# Shaping a nanobody against a bacterial sulfur carrier protein

How can a binder cover exposed aromatic and aliphatic side chains while accommodating the charges and backbone groups around them? That is the problem posed by this site on the target, the bacterial molybdopterin synthase sulfur carrier subunit.

Target sequence: MISQPPAECGTPYNRNVPTVDVRYFALFRERAGRDEERIETSAATVDALYAELQPRLGLDPQMVRAAVNGEFVENDQPLKDGDEVVFVPPVAGG

Starting nanobody (VHH): DVQLVESGGGLVQAGGSLRLSCAASGFTISDGMMYWGRQAPGKGREWVSGIEGDGSFIAYASSVKGRFTISRDNAKNTLYLQMNNLKPEDTALYYCAKLPSPDSVDYYWGQGTQVTVSS

Here is the predicted structure of the unmutated complex.
């Protein structure tokens, strides 16, 4: 029996990272250059996802509120595969 | 000059309904995102509901979803918030807001309209 394995082509096609749909409005549509985007991300939470997008979107995270599947959430909301995520600026603080 | 004027607030018993209006001038409400916020006495500001100008996105806070409905009338340049099944915890000053544009970083918001829900 020949037991020599072939060159390893096994690759992490089986990585368990969420894929989320991000929708962009107002200023963010312009900065993203699109209305929506499907993103594979290793971010565990909504605020970690925003940190990945912040270089392109530009706003300080404290100025941004997140909605997931049509409901506003806390920054530490866990992401799940298939979530629809929207980032909106907060109303200005007094 | 950008101006936002809220109306329709008042005193209502729990379980009742109110419709808030936000008349906008100095810009076209369909050009960008508009939203309603509220501030209860002694508490921070809460984001209540938002609507994108082309109608492609509407979002609600979990505390109001299923009870409140945001809408707009582009011909009247007016934003609405229909509030049903009101609860005492909905008592707050309600205000509408306009997001900044790429050429301006200023937020605009009105003075607000008071909603008071008695038990």

All structures and effects on binding described here come from computation, not experiment. Numbering runs sequentially along each chain rather than by an antibody scheme. Every replacement is in the binder, and each candidate is built on and compared with the current lead, the best design so far.

## 1. D54L/P102S

What happens when binder D54 in CDR2, which has no steady target contact, becomes leucine, and P102 in CDR3, which rests against target E30, becomes serine?

Result: The pair is predicted to be neutral, and the starting design remains the current lead. L54 finds no steady partner. S102 keeps the contact with target E30 and adds a hydrogen bond, which may only repay the cost of taking polar groups out of water.

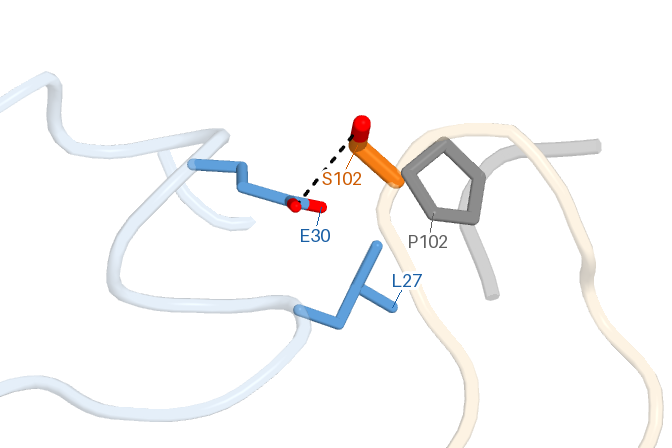
P102S near target L27 and E30, with the old side chain gray, the new one orange and target residues blue. These views use one predicted model apiece and draw its polar contacts as dashes; the description keeps to bonds found in a majority of the models.

## 2. S56W/F57M

Binder S56 makes a backbone hydrogen bond with target R23, while F57 covers target F25, A67 and V86. How do tryptophan and methionine fare here?

Result: This candidate is predicted to diminish binding and is set aside. It cannot be placed reliably on the target, so its contacts are unknown. Added bulk at 56 or the loss of the ring at 57 could be responsible.

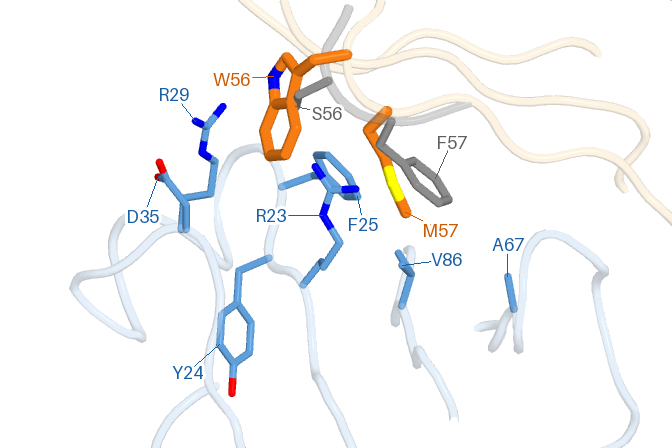
S56W/F57M laid onto the earlier pose, near target R23, F25, A67 and V86.

## 3. F57W/D103E

What if binder F57, lying against target F25, A67 and V86, becomes tryptophan, while D103, which lacks a steady contact, becomes glutamate?

Result: The pair is predicted to be beneficial and is carried forward. W57 keeps the old partners and also reaches target F72. E103 has no steady contact, and binder P102 leaves target E30. The larger ring plausibly covers the hydrophobic patch more fully, although neither replacement is tested alone.

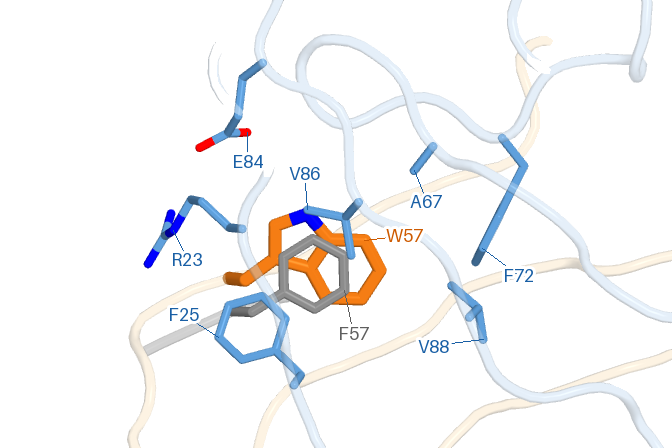
F57W among target F25, A67, F72 and V86.

## 4. E52W/W57V

Binder E52 touches target F25, and W57 spans target F25, A67, F72 and V86. What follows from putting tryptophan at 52 and valine at 57?

Result: The predicted effect is deleterious, so the current lead stays. W52 meets target F25, F72 and V88, while V57 reaches only target R23 and F25. Binder M33 gains target A26, and binder W109 loses target A92. A ring at 52 may not make up for the surface uncovered at 57.

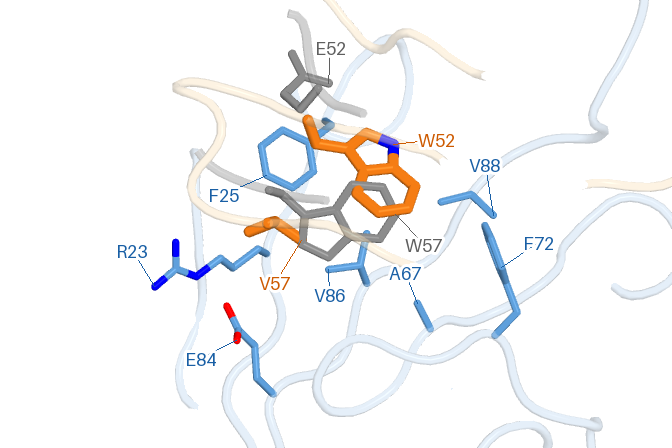
E52W/W57V with target R23, F25, F72, V86 and V88.

## 5. L99E

Binder L99 in CDR3 only grazes target V88, P89 and P90. How does glutamate compare?

Result: L99E is predicted to boost binding and joins the current lead. E99 contacts target A26, binder Y35 shifts from target V91 to F72, and binder P102 regains target E30. Binder M33 and W47 lose target V88 and R65, respectively. No new salt bridge explains the gain, which may come from the interface settling differently.

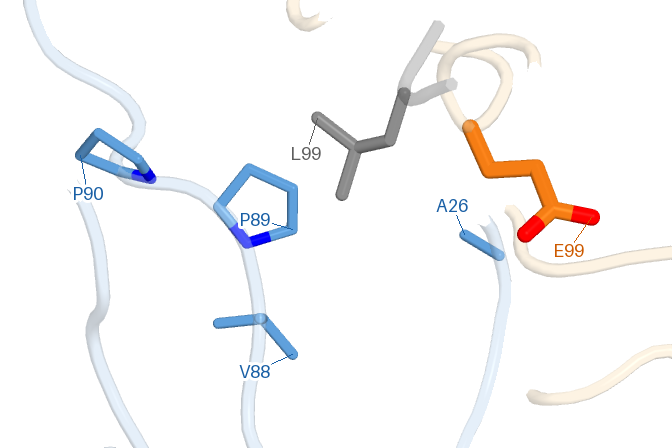
L99E beside target A26, V88, P89 and P90.

## 6. A59H

Binder A59 in CDR2 sits against target G70 and F72. What does histidine do in its place?

Result: Predicted binding diminishes sharply, and alanine is retained. No dependable bound arrangement emerges. The neighboring binder Y60 pairs its backbone with those same target residues, so the chains lie close together and probably leave too little room for an imidazole ring.

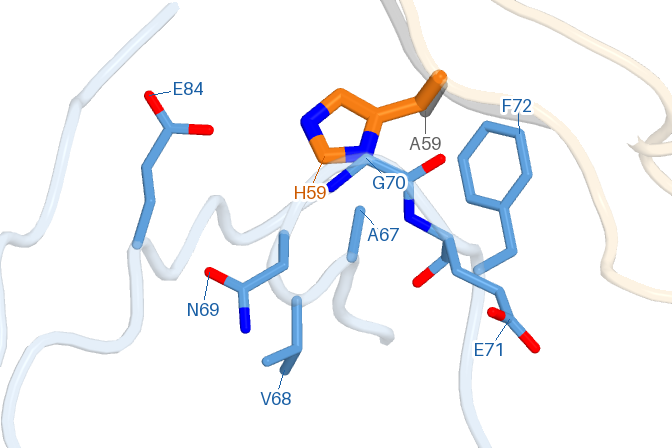
A59H laid onto the earlier pose, near target N69, G70, E71 and F72.

## 7. G50R/E99I

Binder G50 lightly brushes target F72, and E99 contacts target A26. What is the effect of arginine at 50 with isoleucine at 99?

Result: The combination is predicted to be strongly deleterious and is dropped. Its position on the target is uncertain. Arginine may force bulk and charge against target F72, but the loss of the previously favorable E99 could also contribute.

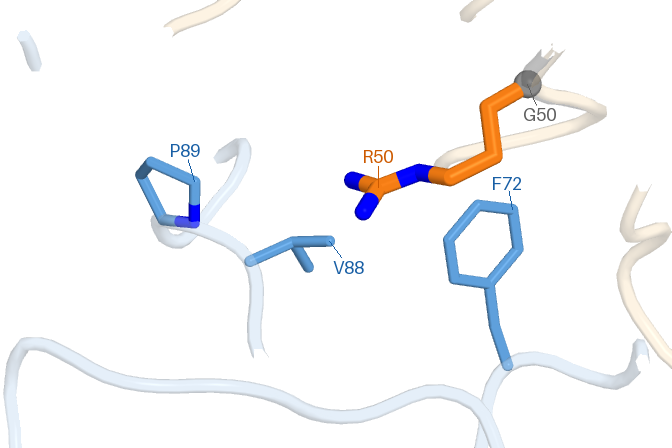
G50R laid onto the earlier pose, near target F72, V88 and P89.

## 8. Y35R/Y107G

Binder Y35 in CDR1 leans on target F72, and Y107 in CDR3 on target P89. What happens when they become arginine and glycine?

Result: This pair is predicted to diminish binding greatly, so both tyrosines stay. The modelled complex is too uncertain to supply contacts. Aromatic rings suit phenylalanine and proline surfaces, and removing both likely sacrifices useful packing, though their shares cannot be separated.

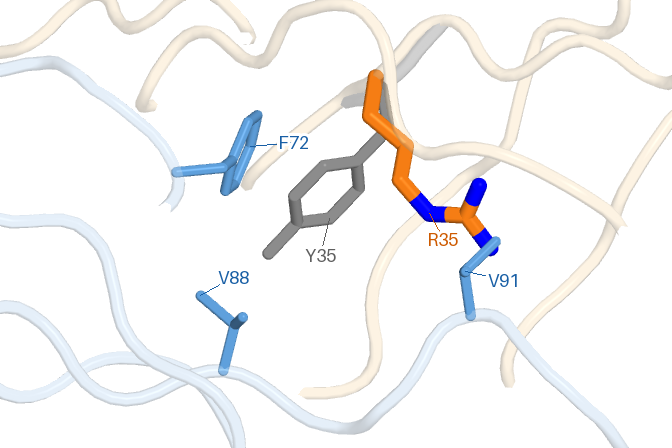
Y35R laid onto the earlier pose, near target F72, V88 and V91.

## 9. P100K/V105T

In CDR3, binder P100 skims target A26 and P89, while V105 skims target L27, M63 and G94. How do lysine and threonine fare?

Result: Together they are predicted to boost binding, and the candidate becomes the current lead. K100 has no steady partner, but T105 settles against target M63 and P89. Binder P102 takes over target A26 from binder E99 and forms a backbone-to-backbone hydrogen bond with target L27. Binder K65 gains a hydrogen bond to the backbone of target N69. Removing a proline may let the loop reseat, although these contacts cannot assign the credit.

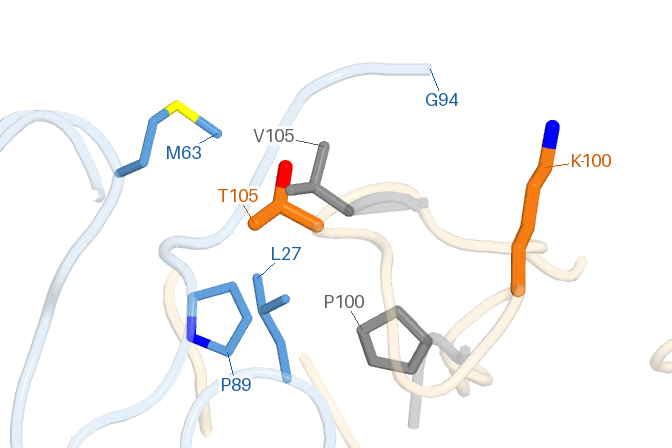
P100K/V105T with target L27, M63, P89 and G94.

## 10. W57Y/E103D

Binder W57 now covers target F25, F72 and V86, and E103 just reaches target L27. What do tyrosine and aspartate change?

Result: A strongly deleterious effect is predicted, and neither is kept. Y57 retains target F25 and V86 but trades F72 for E84, while D103 grazes target L27 and E30. Binder P102 loses target A26, and binder T105 loses target M63. A smaller, hydroxyl-bearing ring may suit the patch less well, though position 103 changes too.

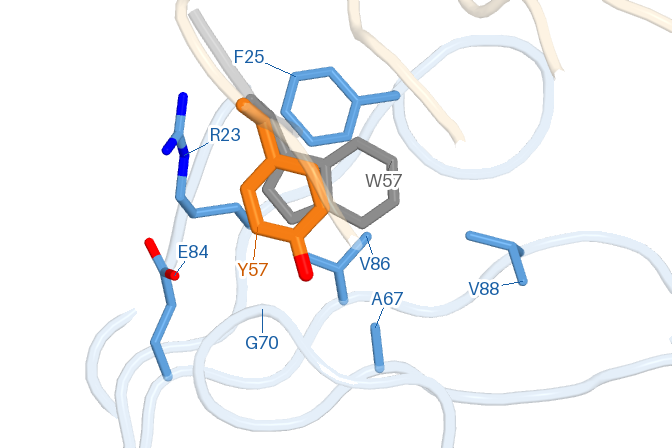
W57Y among target F25, A67, E84 and V86.

## 11. E52I/T105V

Binder E52 lies against target F25, and T105 against target M63 and P89. What if both become nonpolar, as isoleucine and valine?

Result: The candidate is predicted to diminish binding, leaving the current lead in place. I52 still touches target F25, while V105 keeps target P89 but not M63. Extra hydrophobicity evidently does not ensure a better fit, even beside nonpolar partners.

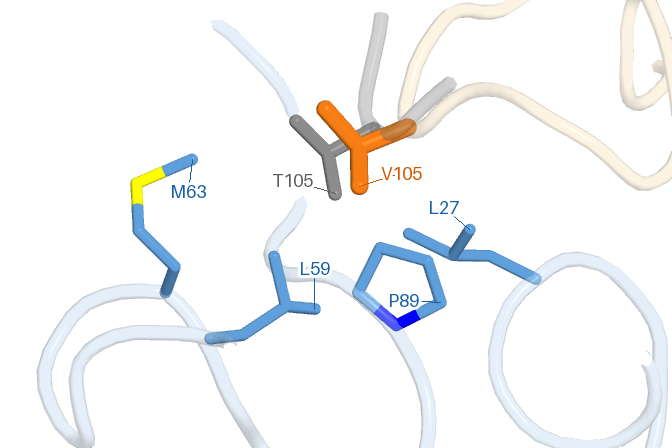
T105V near target L27, L59, M63 and P89.

## 12. T105V

What does valine do alone in place of binder T105, which contacts target M63 and P89?

Result: It is predicted to be neutral, and threonine stays. The similarly shaped valine keeps both contacts, suggesting that the hydroxyl is dispensable. This points to E52I, alone or in combination, as the likely liability in the previous candidate.

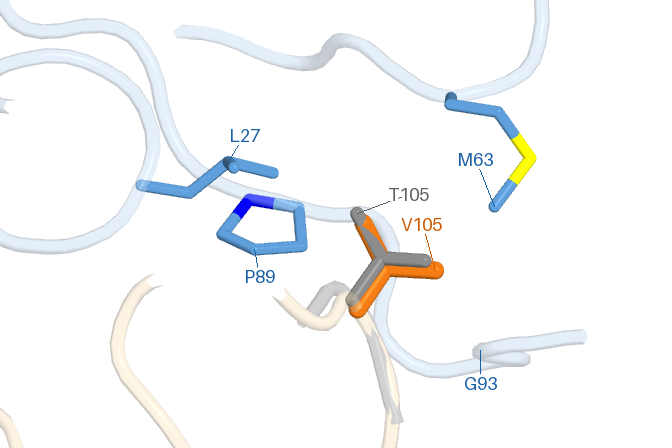
T105V near target L27, M63, P89 and G93.

## 13. G50D/E52R

Binder G50 scarcely meets target F72, and E52 rests on target F25. How does the interface respond to aspartate at 50 and arginine at 52?

Result: Binding is predicted to diminish steeply, and the pair is discarded. D50 presses on target F72, which binder Y35 and W57 both lose. R52 keeps target F25 but lies near the like charge of target R29. Binder W57 gains target E84, and target P90 passes from binder W47 to T105. Charge repulsion and disrupted aromatic packing are both plausible causes.

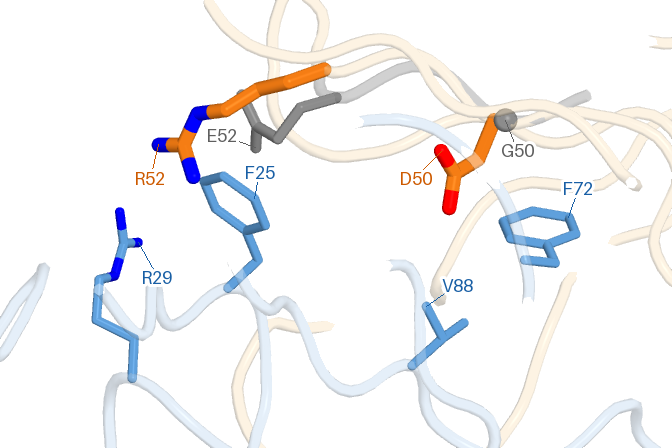
G50D/E52R with target F25, R29, F72 and V88.

## 14. I58N/T105V

Binder I58 makes only glancing contact with target G70, while T105 touches target M63 and P89. What comes of asparagine and valine here?

Result: Predicted binding is essentially unchanged, and the current lead stands. Both new residues keep the old contacts, although binder W57 loses target F72 and binder P102 loses target A26. Since T105V alone is neutral, position 58 seems tolerant, perhaps because it contributes little to the interface.

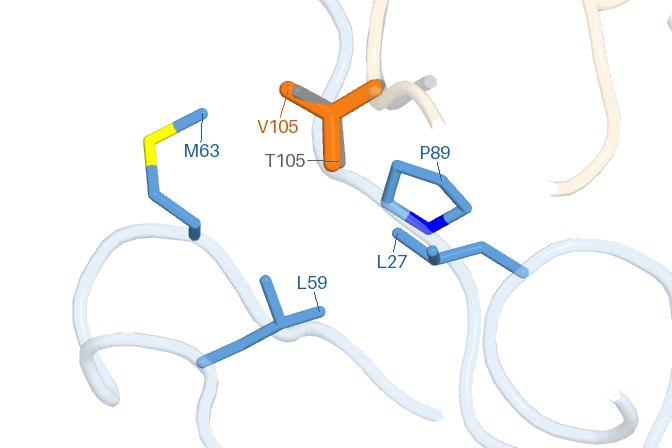
T105V beside target L27, L59, M63 and P89.

## 15. E103W

Binder E103 has only a marginal contact with target L27. What does tryptophan do there?

Result: The replacement is predicted to be deleterious and is not adopted. W103 merely brushes target L27 and E30. These contacts do not explain the loss, though a large ring left mostly exposed would offer little in return for the glutamate.

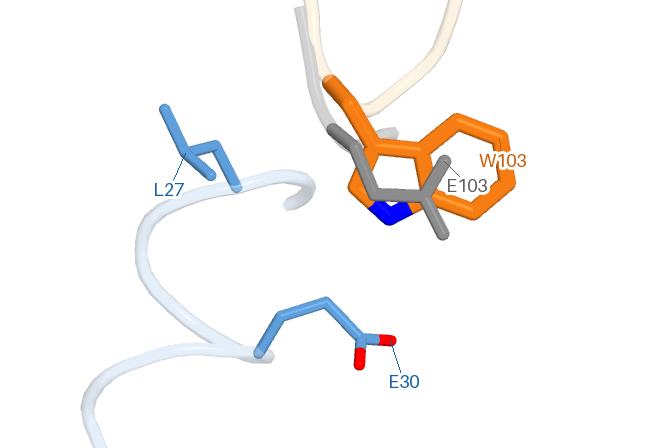
E103W near target L27 and E30.

## 16. M33L/P102D

Binder M33 in CDR1 contacts target F25, while P102 touches target A26 and shares a backbone hydrogen bond with target L27. How do leucine and aspartate compare?

Result: The prediction is neutral, so neither is carried forward. L33 preserves the contact with target F25, and D102 keeps target A26 without the hydrogen bond. Leucine seems an adequate hydrophobic substitute, and that bond may not be essential.

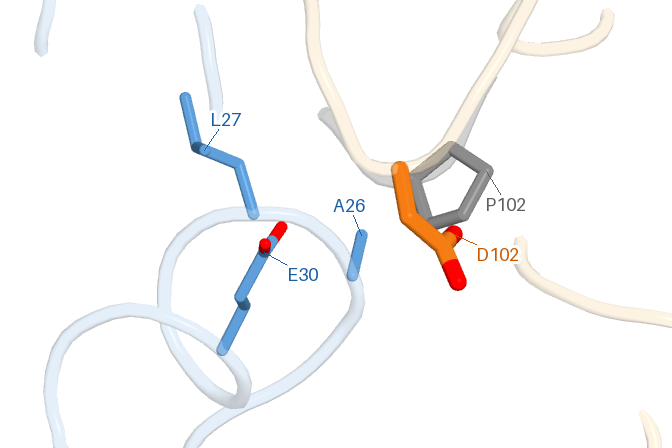
P102D beside target A26, L27 and E30.

## 17. Y35F/S104N

Binder Y35 rests against target F72, and S104 grazes target L27. What follows when they become phenylalanine and asparagine?

Result: The pair is predicted to diminish binding and is set aside. F35 touches target F72 and V88, while N104 has no steady partner. Binder P102 loses both target A26 and its hydrogen bond with target L27. The missing tyrosine hydroxyl or a shift in CDR3 could account for the loss.

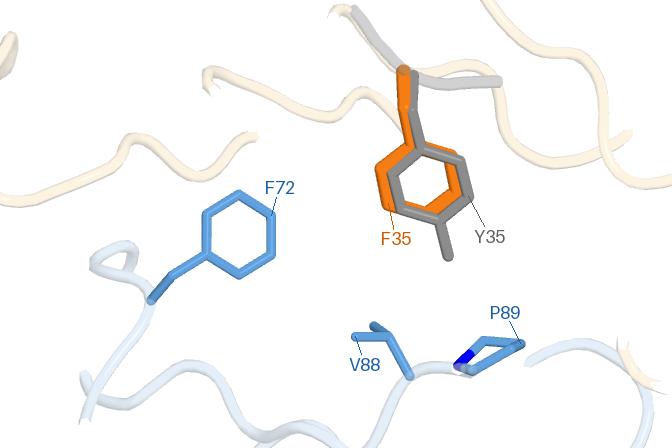
Y35F with target F72, V88 and P89.

## 18. M33T

Binder M33 lies against target F25. What is the effect of threonine here?

Result: M33T is predicted to be deleterious, so methionine remains. T33 hardly reaches target F25, and binder P102 loses target A26. Threonine is probably too short and polar to cover a ring that both methionine and leucine reach.

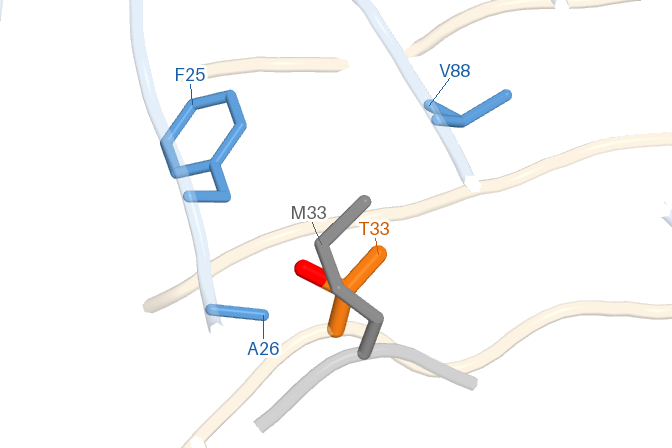
M33T near target F25, A26 and V88.

## What this target wants from a binder

The best design carries F57W/L99E/P100K/D103E/V105T. It is predicted to bind far better than the start, with moderate confidence in the modelled interface.

Final sequence: DVQLVESGGGLVQAGGSLRLSCAASGFTISDGMMYWGRQAPGKGREWVSGIEGDGSWIAYASSVKGRFTISRDNAKNTLYLQMNNLKPEDTALYYCAKEKSPESTDYYWGQGTQVTVSS

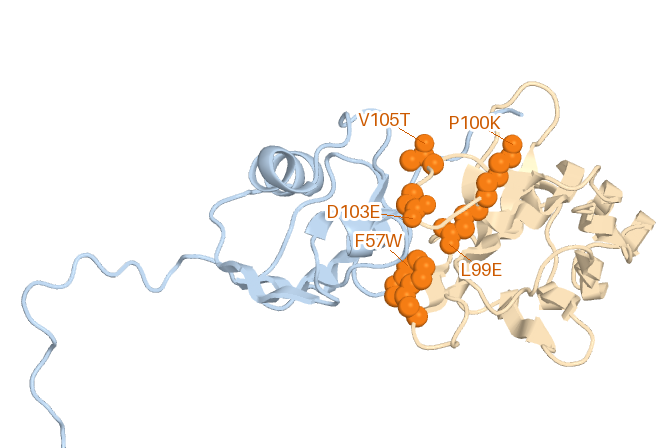
The final complex, with the target pale blue, the binder pale orange and side chains that differ from the start as orange spheres.

The predictions favor broad nonpolar coverage of target F25, F72 and V86, using tryptophan at binder position 57, tyrosine at 35, and methionine or leucine at 33. Binder W47, Y107, W109 and R45 hold the target stretch from P89 to A92, while binder S56, Y60 and K65 add hydrogen bonds involving backbone groups. Most of these supporting positions are untested.

The predictions also favor keeping binder G50 and A59 small, with glutamate at 52 and 99 and either threonine or valine at 105 against target M63 and P89. Binder positions 54, 58 and 102 appear tolerant of the replacements tried.

They disfavor bulk at binder position 59, a short polar residue at 33 and tryptophan at 103. With less certainty, because the evidence comes from paired replacements, they also disfavor charged side chains at 50, positive charge near target R29, and shrinking or removing the binder's aromatic rings at 35, 57 and 107.